The target is periplasmic cytochrome c(L) from Pseudomonadota.

Target sequence: MKNTPRTAGVLSLAVLSLAAAAAQAQITFRNVTDGSALDMANAREEGRDTPGVKQFLETGKNPYNSKPACLKQGEDLMLTACSACHGHYAEGKIGPSLTDDYWTYPEGKTDEGLFSIIFGGARAQMGPQYLSLTLDEMLQVMAWVRHIYHGPVEAADWMTDEERKVYKPWSPDQKLEVPDGAVCAP

Starting nanobody, numbered sequentially along its chain: QVQLQESGGGLVQAGSSLRLACAATGSTFGIFRIGWYRQAPGKQRGMVAIIVGRSIIYYADSVKGRFTISRDNAKNTVYLQMNSLKPEDTATYYCHAEKIDFDGAKLGVSEYWGQGTQVTVSS

Structure prediction before any mutation:
Amino acid sequence: MKNTPRTAGVLSLAVLSLAAAAAQAQITFRNVTDGSALDMANAREEGRDTPGVKQFLETGKNPYNSKPACLKQGEDLMLTACSACHGHYAEGKIGPSLTDDYWTYPEGKTDEGLFSIIFGGARAQMGPQYLSLTLDEMLQVMAWVRHIYHGPVEAADWMTDEERKVYKPWSPDQKLEVPDGAVCAP
Amino acid sequence: QVQLQESGGGLVQAGSSLRLACAATGSTFGIFRIGWYRQAPGKQRGMVAIIVGRSIIYYADSVKGRFTISRDNAKNTVYLQMNSLKPEDTATYYCHAEKIDFDGAKLGVSEYWGQGTQVTVSS
Repeated sequence: MKNTPRTAGVLSLAVLSLAAAAAQAQITFRNVTDGSALDMANAREEGRDTPGVKQFLETGKNPYNSKPACLKQGEDLMLTACSACHGHYAEGKIGPSLTDDYWTYPEGKTDEGLFSIIFGGARAQMGPQYLSLTLDEMLQVMAWVRHIYHGPVEAADWMTDEERKVYKPWSPDQKLEVPDGAVCAP
Repeated sequence: QVQLQESGGGLVQAGSSLRLACAATGSTFGIFRIGWYRQAPGKQRGMVAIIVGRSIIYYADSVKGRFTISRDNAKNTVYLQMNSLKPEDTATYYCHAEKIDFDGAKLGVSEYWGQGTQVTVSS
């Protein structure tokens, strides 16, 4: 009689997978004047569930940057909602320039920071825009602002390395070409 | 101040068309967002179709392909062409506008509502 039973009981501790999927990774956006948390529940209901908004809220990076259909819509929004204070090409009027390397709020050098300024406002001259623009519209106007940037590439913290390689300062004689049927999406 | 006046509502059979009009009068310069909301009894008021800025258009999923919003800037009038009407489209339809106000110090939003026009779609 030769049956040494293998001690199978020592190897069968079923590790209950503690796949506590950590509920991650929503960025907390903060008001640039006082550091308080911005509440995305205050955003307009329309335009908050687009793929672009979902990606931005997870990453803090605007997926609409350099997307022609998003840029075309962002230009429209800039002209109609923003230009009274910032100028037609965001060159500055009553509000600061958005297209050079100087920022009243240094957070504006990142997409997360620029969004926080637009959503939550700044000093009394720039009230919060979460009542006037949808989240999706904020990303569109931000993409346009980045597109018309004409400062040094070293100050463009929102750009990827690939974007920096092809960067040329914008000028008003550049034409935006939007493919027929293109929609604003990541 | 902006005044919004709707017209074109009525009672129609399913499959019919209607065209709503919203005439805007008063200080209409600076209107940024204009369009249509609807409210059925016991329901929340919901977006139907809106024009934002010069050319950006949104539709509710339930009306895409059936409804078309358009604007005549010379008349300060926004239209909603409603085709292939369903009983579920029965509601009071409101014109709504948002105007961006700048008073030299703050940028704010004022909103304006029309009185509403009834659309009833019988089966």

All structures and outcomes here are computed predictions, not measurements.

Problem. The binder's Arg33 pairs with target Glu137, hydrogen-bonds to the Ser132 backbone and lies against the like-charged Arg44. Binder Ile100 rests on target Ala81, and Val109 grazes Ser132. What do Arg33→Thr, Ile100→Gln and Val109→Ser do?

Solution. Predicted affinity is far lower, so the start remains the running best. No reliable pose emerges. Threonine is short and uncharged, so losing the salt bridge is one plausible cause.

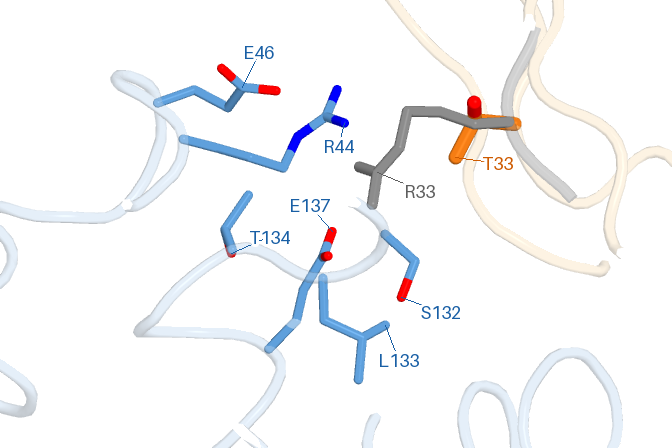
Arg33→Thr overlaid on the earlier pose near target Arg44, Ser132 and Glu137, with the old side chain gray, the new orange and the target blue. These views use one predicted model apiece and draw its polar contacts as dashes; the discussion ignores those that don't recur across predictions.

Problem. Binder Phe32 covers target Leu77, Thr80, Ala81 and Leu133, while binder Tyr58 hydrogen-bonds to target Glu137. How do Phe32→Thr and Tyr58→Phe fare?

Solution. The variant comes out far behind in the prediction, with no dependable placement. Threonine offers less nonpolar surface, and phenylalanine lacks tyrosine's hydroxyl; either loss could matter.

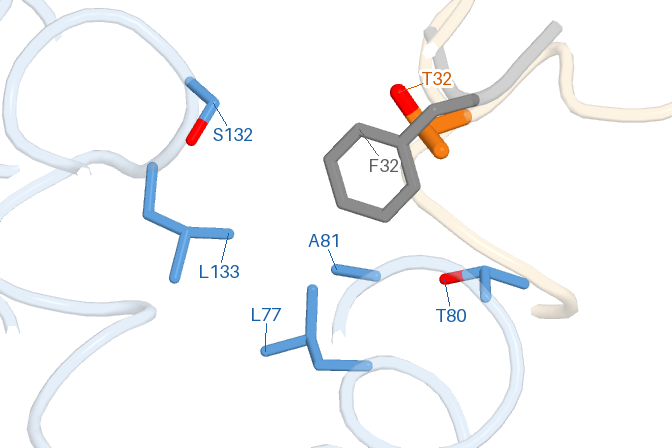
Phe32→Thr beside target Leu77, Thr80, Ala81 and Leu133.

Problem. Binder Ile56 lies against target Gln73 and Leu77, and Tyr58 against Glu137. What follows from Ile56→Lys with Tyr58→Asn?

Solution. This is expected to be a much weaker binder, and its position is uncertain. Lysine brings charge to a nonpolar contact, and asparagine may be too short to reach Glu137.

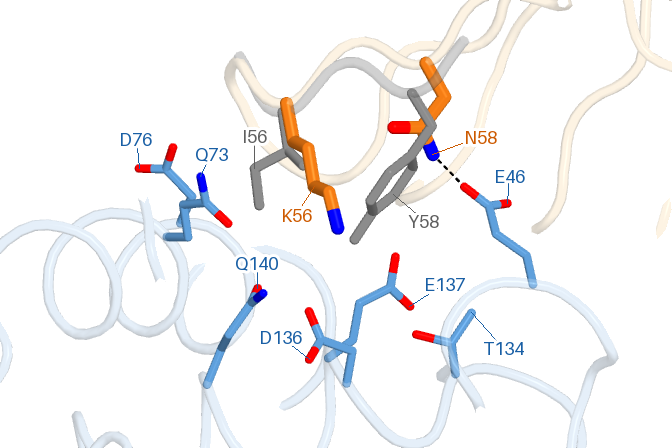
Ile56→Lys and Tyr58→Asn with target Gln73, Asp76 and Glu137.

Problem. Binder Arg54 holds target Asp76 through a salt bridge, packing and a backbone hydrogen bond, and Ile100 touches target Ala81. What about the conservative pair Arg54→Lys and Ile100→Val?

Solution. Predicted affinity is lower. Lys54 keeps the packing and backbone bond but not the salt bridge, and Val100 only skims target Thr80. Binder Phe32 leaves target Leu77, Thr80 and Ala81, while binder Arg33 and Tyr58 gain contacts with target Glu46, and Tyr58 with Thr134. The shorter valine may support this helix less well, though its effect is not isolated.

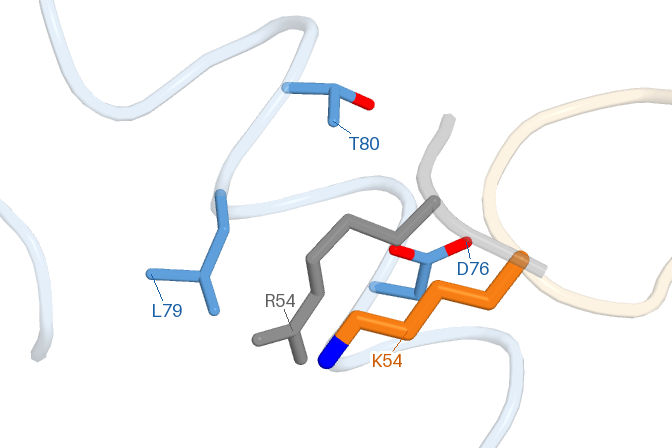
Arg54→Lys near target Asp76, Leu79 and Thr80.

Problem. Binder Phe32 and Ile100 both touch target Ala81, and Gly53 sits just off Asp76 and Thr80. How does a trial of Phe32→Tyr, Gly53→Tyr and Ile100→Leu turn out?

Solution. It falls far behind in the prediction, without a trustworthy pose. A ring replacing glycine may crowd the helix, and the hydroxyl at 32 may suit its largely nonpolar surroundings poorly.

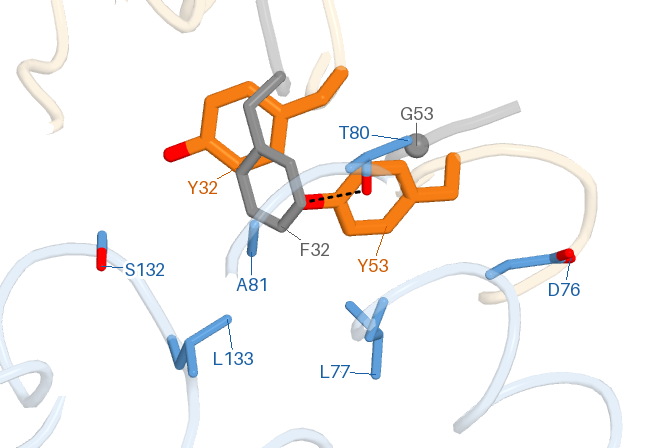
Phe32→Tyr and Gly53→Tyr by target Asp76, Leu77, Thr80 and Leu133.

Problem. Binder Ser55 hydrogen-bonds to target Asp76, as Tyr58 does to Glu137. Binder Leu107 brushes target Ala81, Cys85 and Gln129. What comes of Ser55→Asn, Tyr58→Val and Leu107→Phe?

Solution. A much weaker binder is expected, and no clear docking arrangement appears. Valine cannot supply the side-chain bond to Glue137's carboxylate, and asparagine may not reproduce serine's geometry.

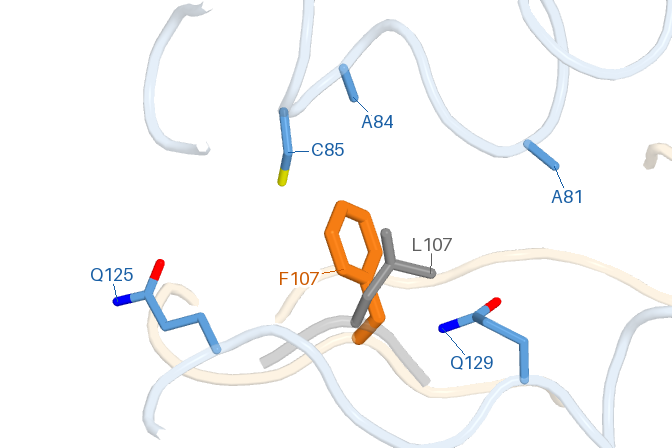
Leu107→Phe near target Ala81, Cys85 and Gln129.

Problem. Binder Gly53 is close to target Asp76 and Thr80, and Ile56 meets Gln73 and Leu77. What is the effect of Gly53→Arg with Ile56→Leu?

Solution. Predicted affinity drops steeply, and the pose is unresolved. Arginine could in principle pair with Asp76, but may lack room here. Leucine's different branching might also contribute.

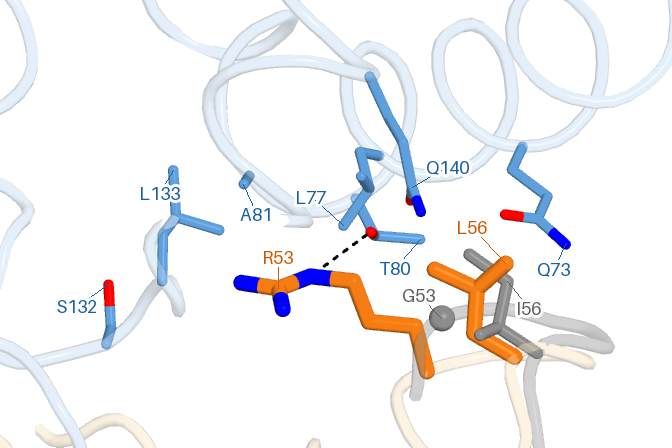
Gly53→Arg and Ile56→Leu beside target Gln73, Leu77 and Thr80.

Problem. Binder Arg54 and Glu98 form salt bridges with target Asp76 and Arg44 respectively, and Leu107 lightly touches Cys85. How do Arg54→Gln, Glu98→Ser and Leu107→Ile compare with the start?

Solution. The prediction is about level, and the start stays the running best. Gln54 retains only the backbone bond to Asp76, Ser98 scarcely reaches Arg44, and Ile107 settles against Cys85. Binder Glu111 now pairs with Arg44, perhaps compensating. Binder Phe32 trades target Leu77, Thr80 and Ala81 for Ser132. Neither original salt bridge appears indispensable.

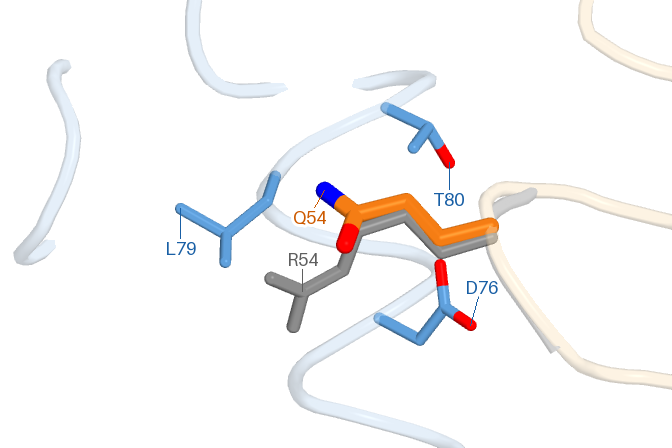
Arg54→Gln with target Asp76, Leu79 and Thr80.

Problem. Binder Gly53 grazes target Asp76, and Ser55 hydrogen-bonds to it. What happens with Gly53→Asp and Ser55→His?

Solution. The variant comes out far behind, with no convincing predicted pose. The new aspartate may repel Asp76, and histidine may be too bulky for serine's place.

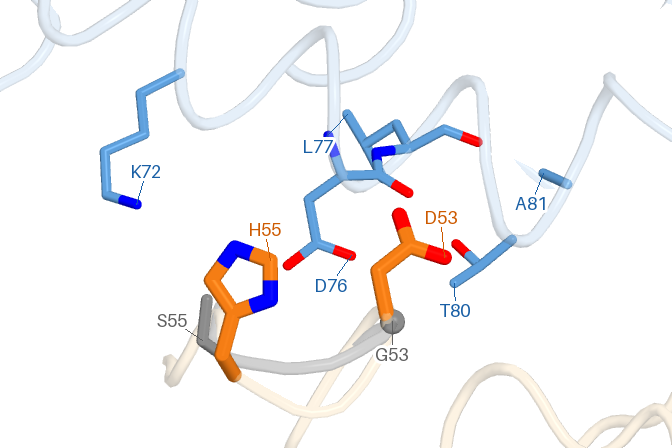
Gly53→Asp and Ser55→His overlaid on the earlier pose near target Lys72, Asp76 and Thr80.

Problem. Binder Gly53 makes only glancing contact with target Asp76 and Thr80, and Gly104 has no consistent partner. What do Gly53→Ala and Gly104→His do?

Solution. Predicted affinity is higher, and this becomes the running best. Ala53 fits against target Asp76, Leu77 and Thr80. His104 brushes target Gln125, while binder Phe102 loses Cys85. A methyl group plausibly fills a gap too small for larger side chains, although the two substitutions share the credit.

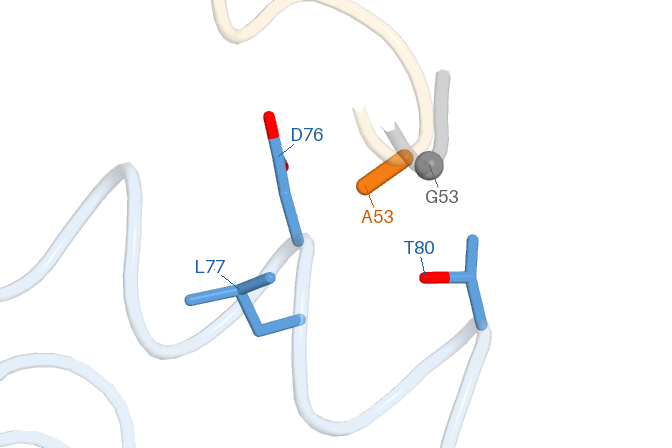
Gly53→Ala against target Asp76, Leu77 and Thr80.

Problem. In the running best, binder Arg33 pairs with target Glu137, Ala53 sits against Asp76, Leu77 and Thr80, and Ala105 skims Gln125. How do Arg33→Leu, Ala53→Trp and Ala105→Asn fare?

Solution. This is expected to be a far weaker binder, and it cannot be placed reliably. Leucine cannot make arginine's polar contacts, and tryptophan probably overfills the space at 53.

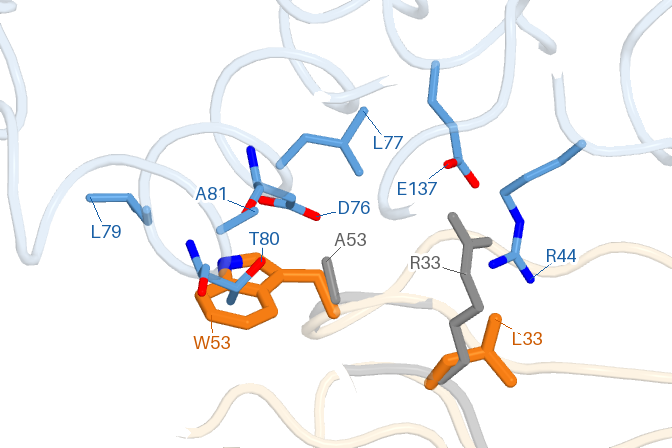
Arg33→Leu and Ala53→Trp overlaid on the earlier pose near target Arg44, Asp76, Thr80 and Glu137.

Problem. Binder Arg33 pairs with target Glu137 but also adjoins target Arg44, the partner of binder Glu98. What results from Arg33→Ala with Glu98→Arg?

Solution. Predicted affinity is much lower, with no settled pose. Alanine removes one like-charge pairing, but Arg98 likely creates another, and neither residue can keep its original salt bridge.

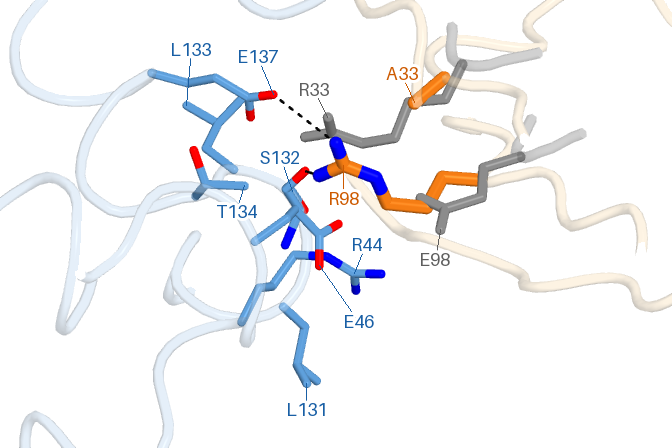
Arg33→Ala and Glu98→Arg with target Arg44, Ser132 and Glu137.

Problem. Binder Phe32 spans target Leu77, Thr80, Ala81 and Leu133. Binder Ala105 grazes target Gln125, and Leu107 grazes Gln129 and Ser132. How do Phe32→Leu, Ala105→Ser and Leu107→Gly turn out?

Solution. The variant comes out ahead in the prediction and becomes the running best. Leu32 rests on target Thr80 and Ser132. Ser105 lightly touches target Ala124, Gln125 and Gly127, and Gly107 touches Gly127 and Pro128, while binder Ala53 loses Thr80. These contacts do not clearly explain the gain; less bulk may let the binder's CDR3 loop settle better.

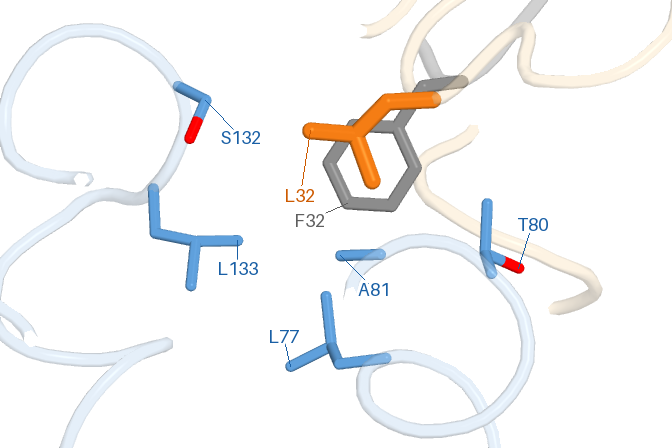
Phe32→Leu among target Leu77, Thr80, Ser132 and Leu133.

Problem. Binder Arg33 still bonds to target Ser132 and Glu137, Arg54 now only leans on Asp76, and Gly108 skims Pro128, Leu131 and Ser132. What about Arg33→His, Arg54→Ala and Gly108→Leu?

Solution. The trial lands far behind in the prediction, its pose uncertain. Histidine is shorter than arginine and mostly neutral, so it probably cannot hold Glu137. Leucine may also crowd the target loop.

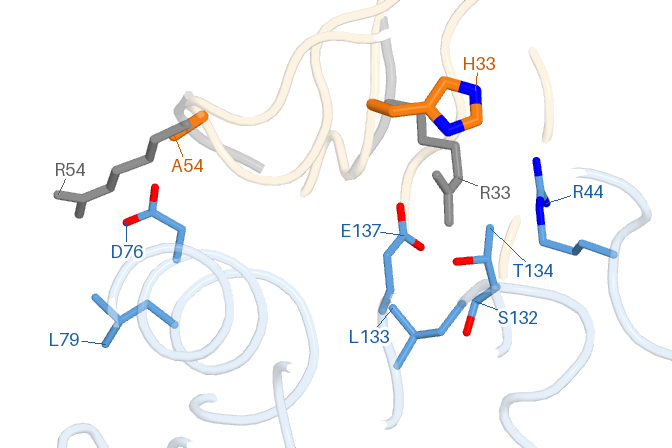
Arg33→His and Arg54→Ala overlaid on the earlier pose near target Arg44, Asp76 and Glu137.

Problem. Binder Ser55 hydrogen-bonds to target Asp76, Ile56 lies on Gln73 and Leu77, and Ile100 on Thr80 and Ala81. What do Ser55→Gly, Ile56→Arg and Ile100→Lys do?

Solution. A much weaker binder is expected, in a shifted pose. Gly55 only grazes target Gln73. Arg56 moves to target Thr50, Tyr64, Asp136 and Cys184, forming a salt bridge with Asp136, and Lys100 hydrogen-bonds to target Gln129 and Ser132. Binder Ala53 loses Asp76, Leu32 loses Thr80, and Tyr58 loses its bond to Glu137. The new contacts apparently cannot replace the original grip on the helix.

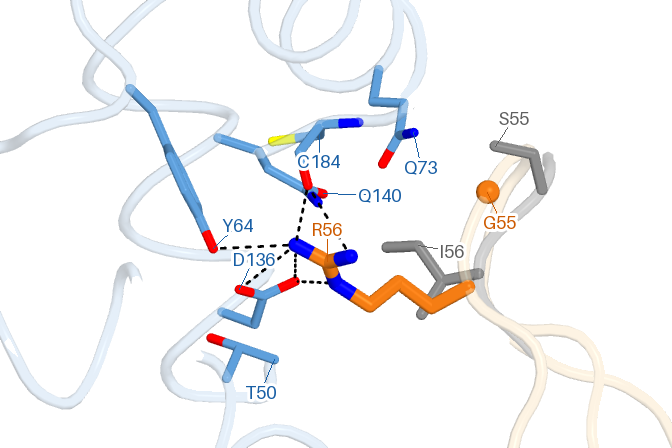
Ile56→Arg and Ser55→Gly near target Tyr64, Gln73 and Asp136, with the old binder overlaid on the new pose.

The overall best carries Phe32→Leu, Gly53→Ala, Gly104→His, Ala105→Ser and Leu107→Gly. Its predicted affinity is far higher than the start's, and its interface is confidently modelled.

Final sequence: QVQLQESGGGLVQAGSSLRLACAATGSTFGILRIGWYRQAPGKQRGMVAIIVARSIIYYADSVKGRFTISRDNAKNTVYLQMNSLKPEDTATYYCHAEKIDFDHSKGGVSEYWGQGTQVTVSS

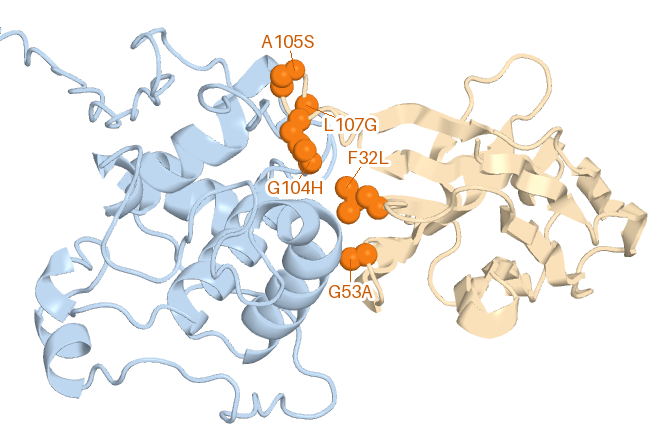
The final complex, with the target pale blue, the binder pale orange and side chains changed from the start as orange spheres.

The predictions favor a binder that lies snugly along the target helix from Gln73 to Cys85 while bonding to Glu137. Because substitutions always came in groups, each preference is an inference.

Against the helix, they favor nonpolar side chains: leucine at binder position 32, a small alanine at 53, and isoleucine at 56 and 100, with Ser55 hydrogen-bonding to target Asp76. At target Glu137, they favor the long, charged Arg33 and the hydroxyl of Tyr58; every trial replacing either falls far behind. In the final design, binder His104 also packs against target Cys85 and Gln125 and makes a backbone hydrogen bond to Gly127, with small residues nearby at 105 and 107.

Binder positions 54 and 98 look more tolerant, provided target Arg44 keeps an acidic partner. The predictions disfavor bulk or charge at 53, positive charge at 56, 98 or 100, and replacing the serine at 55.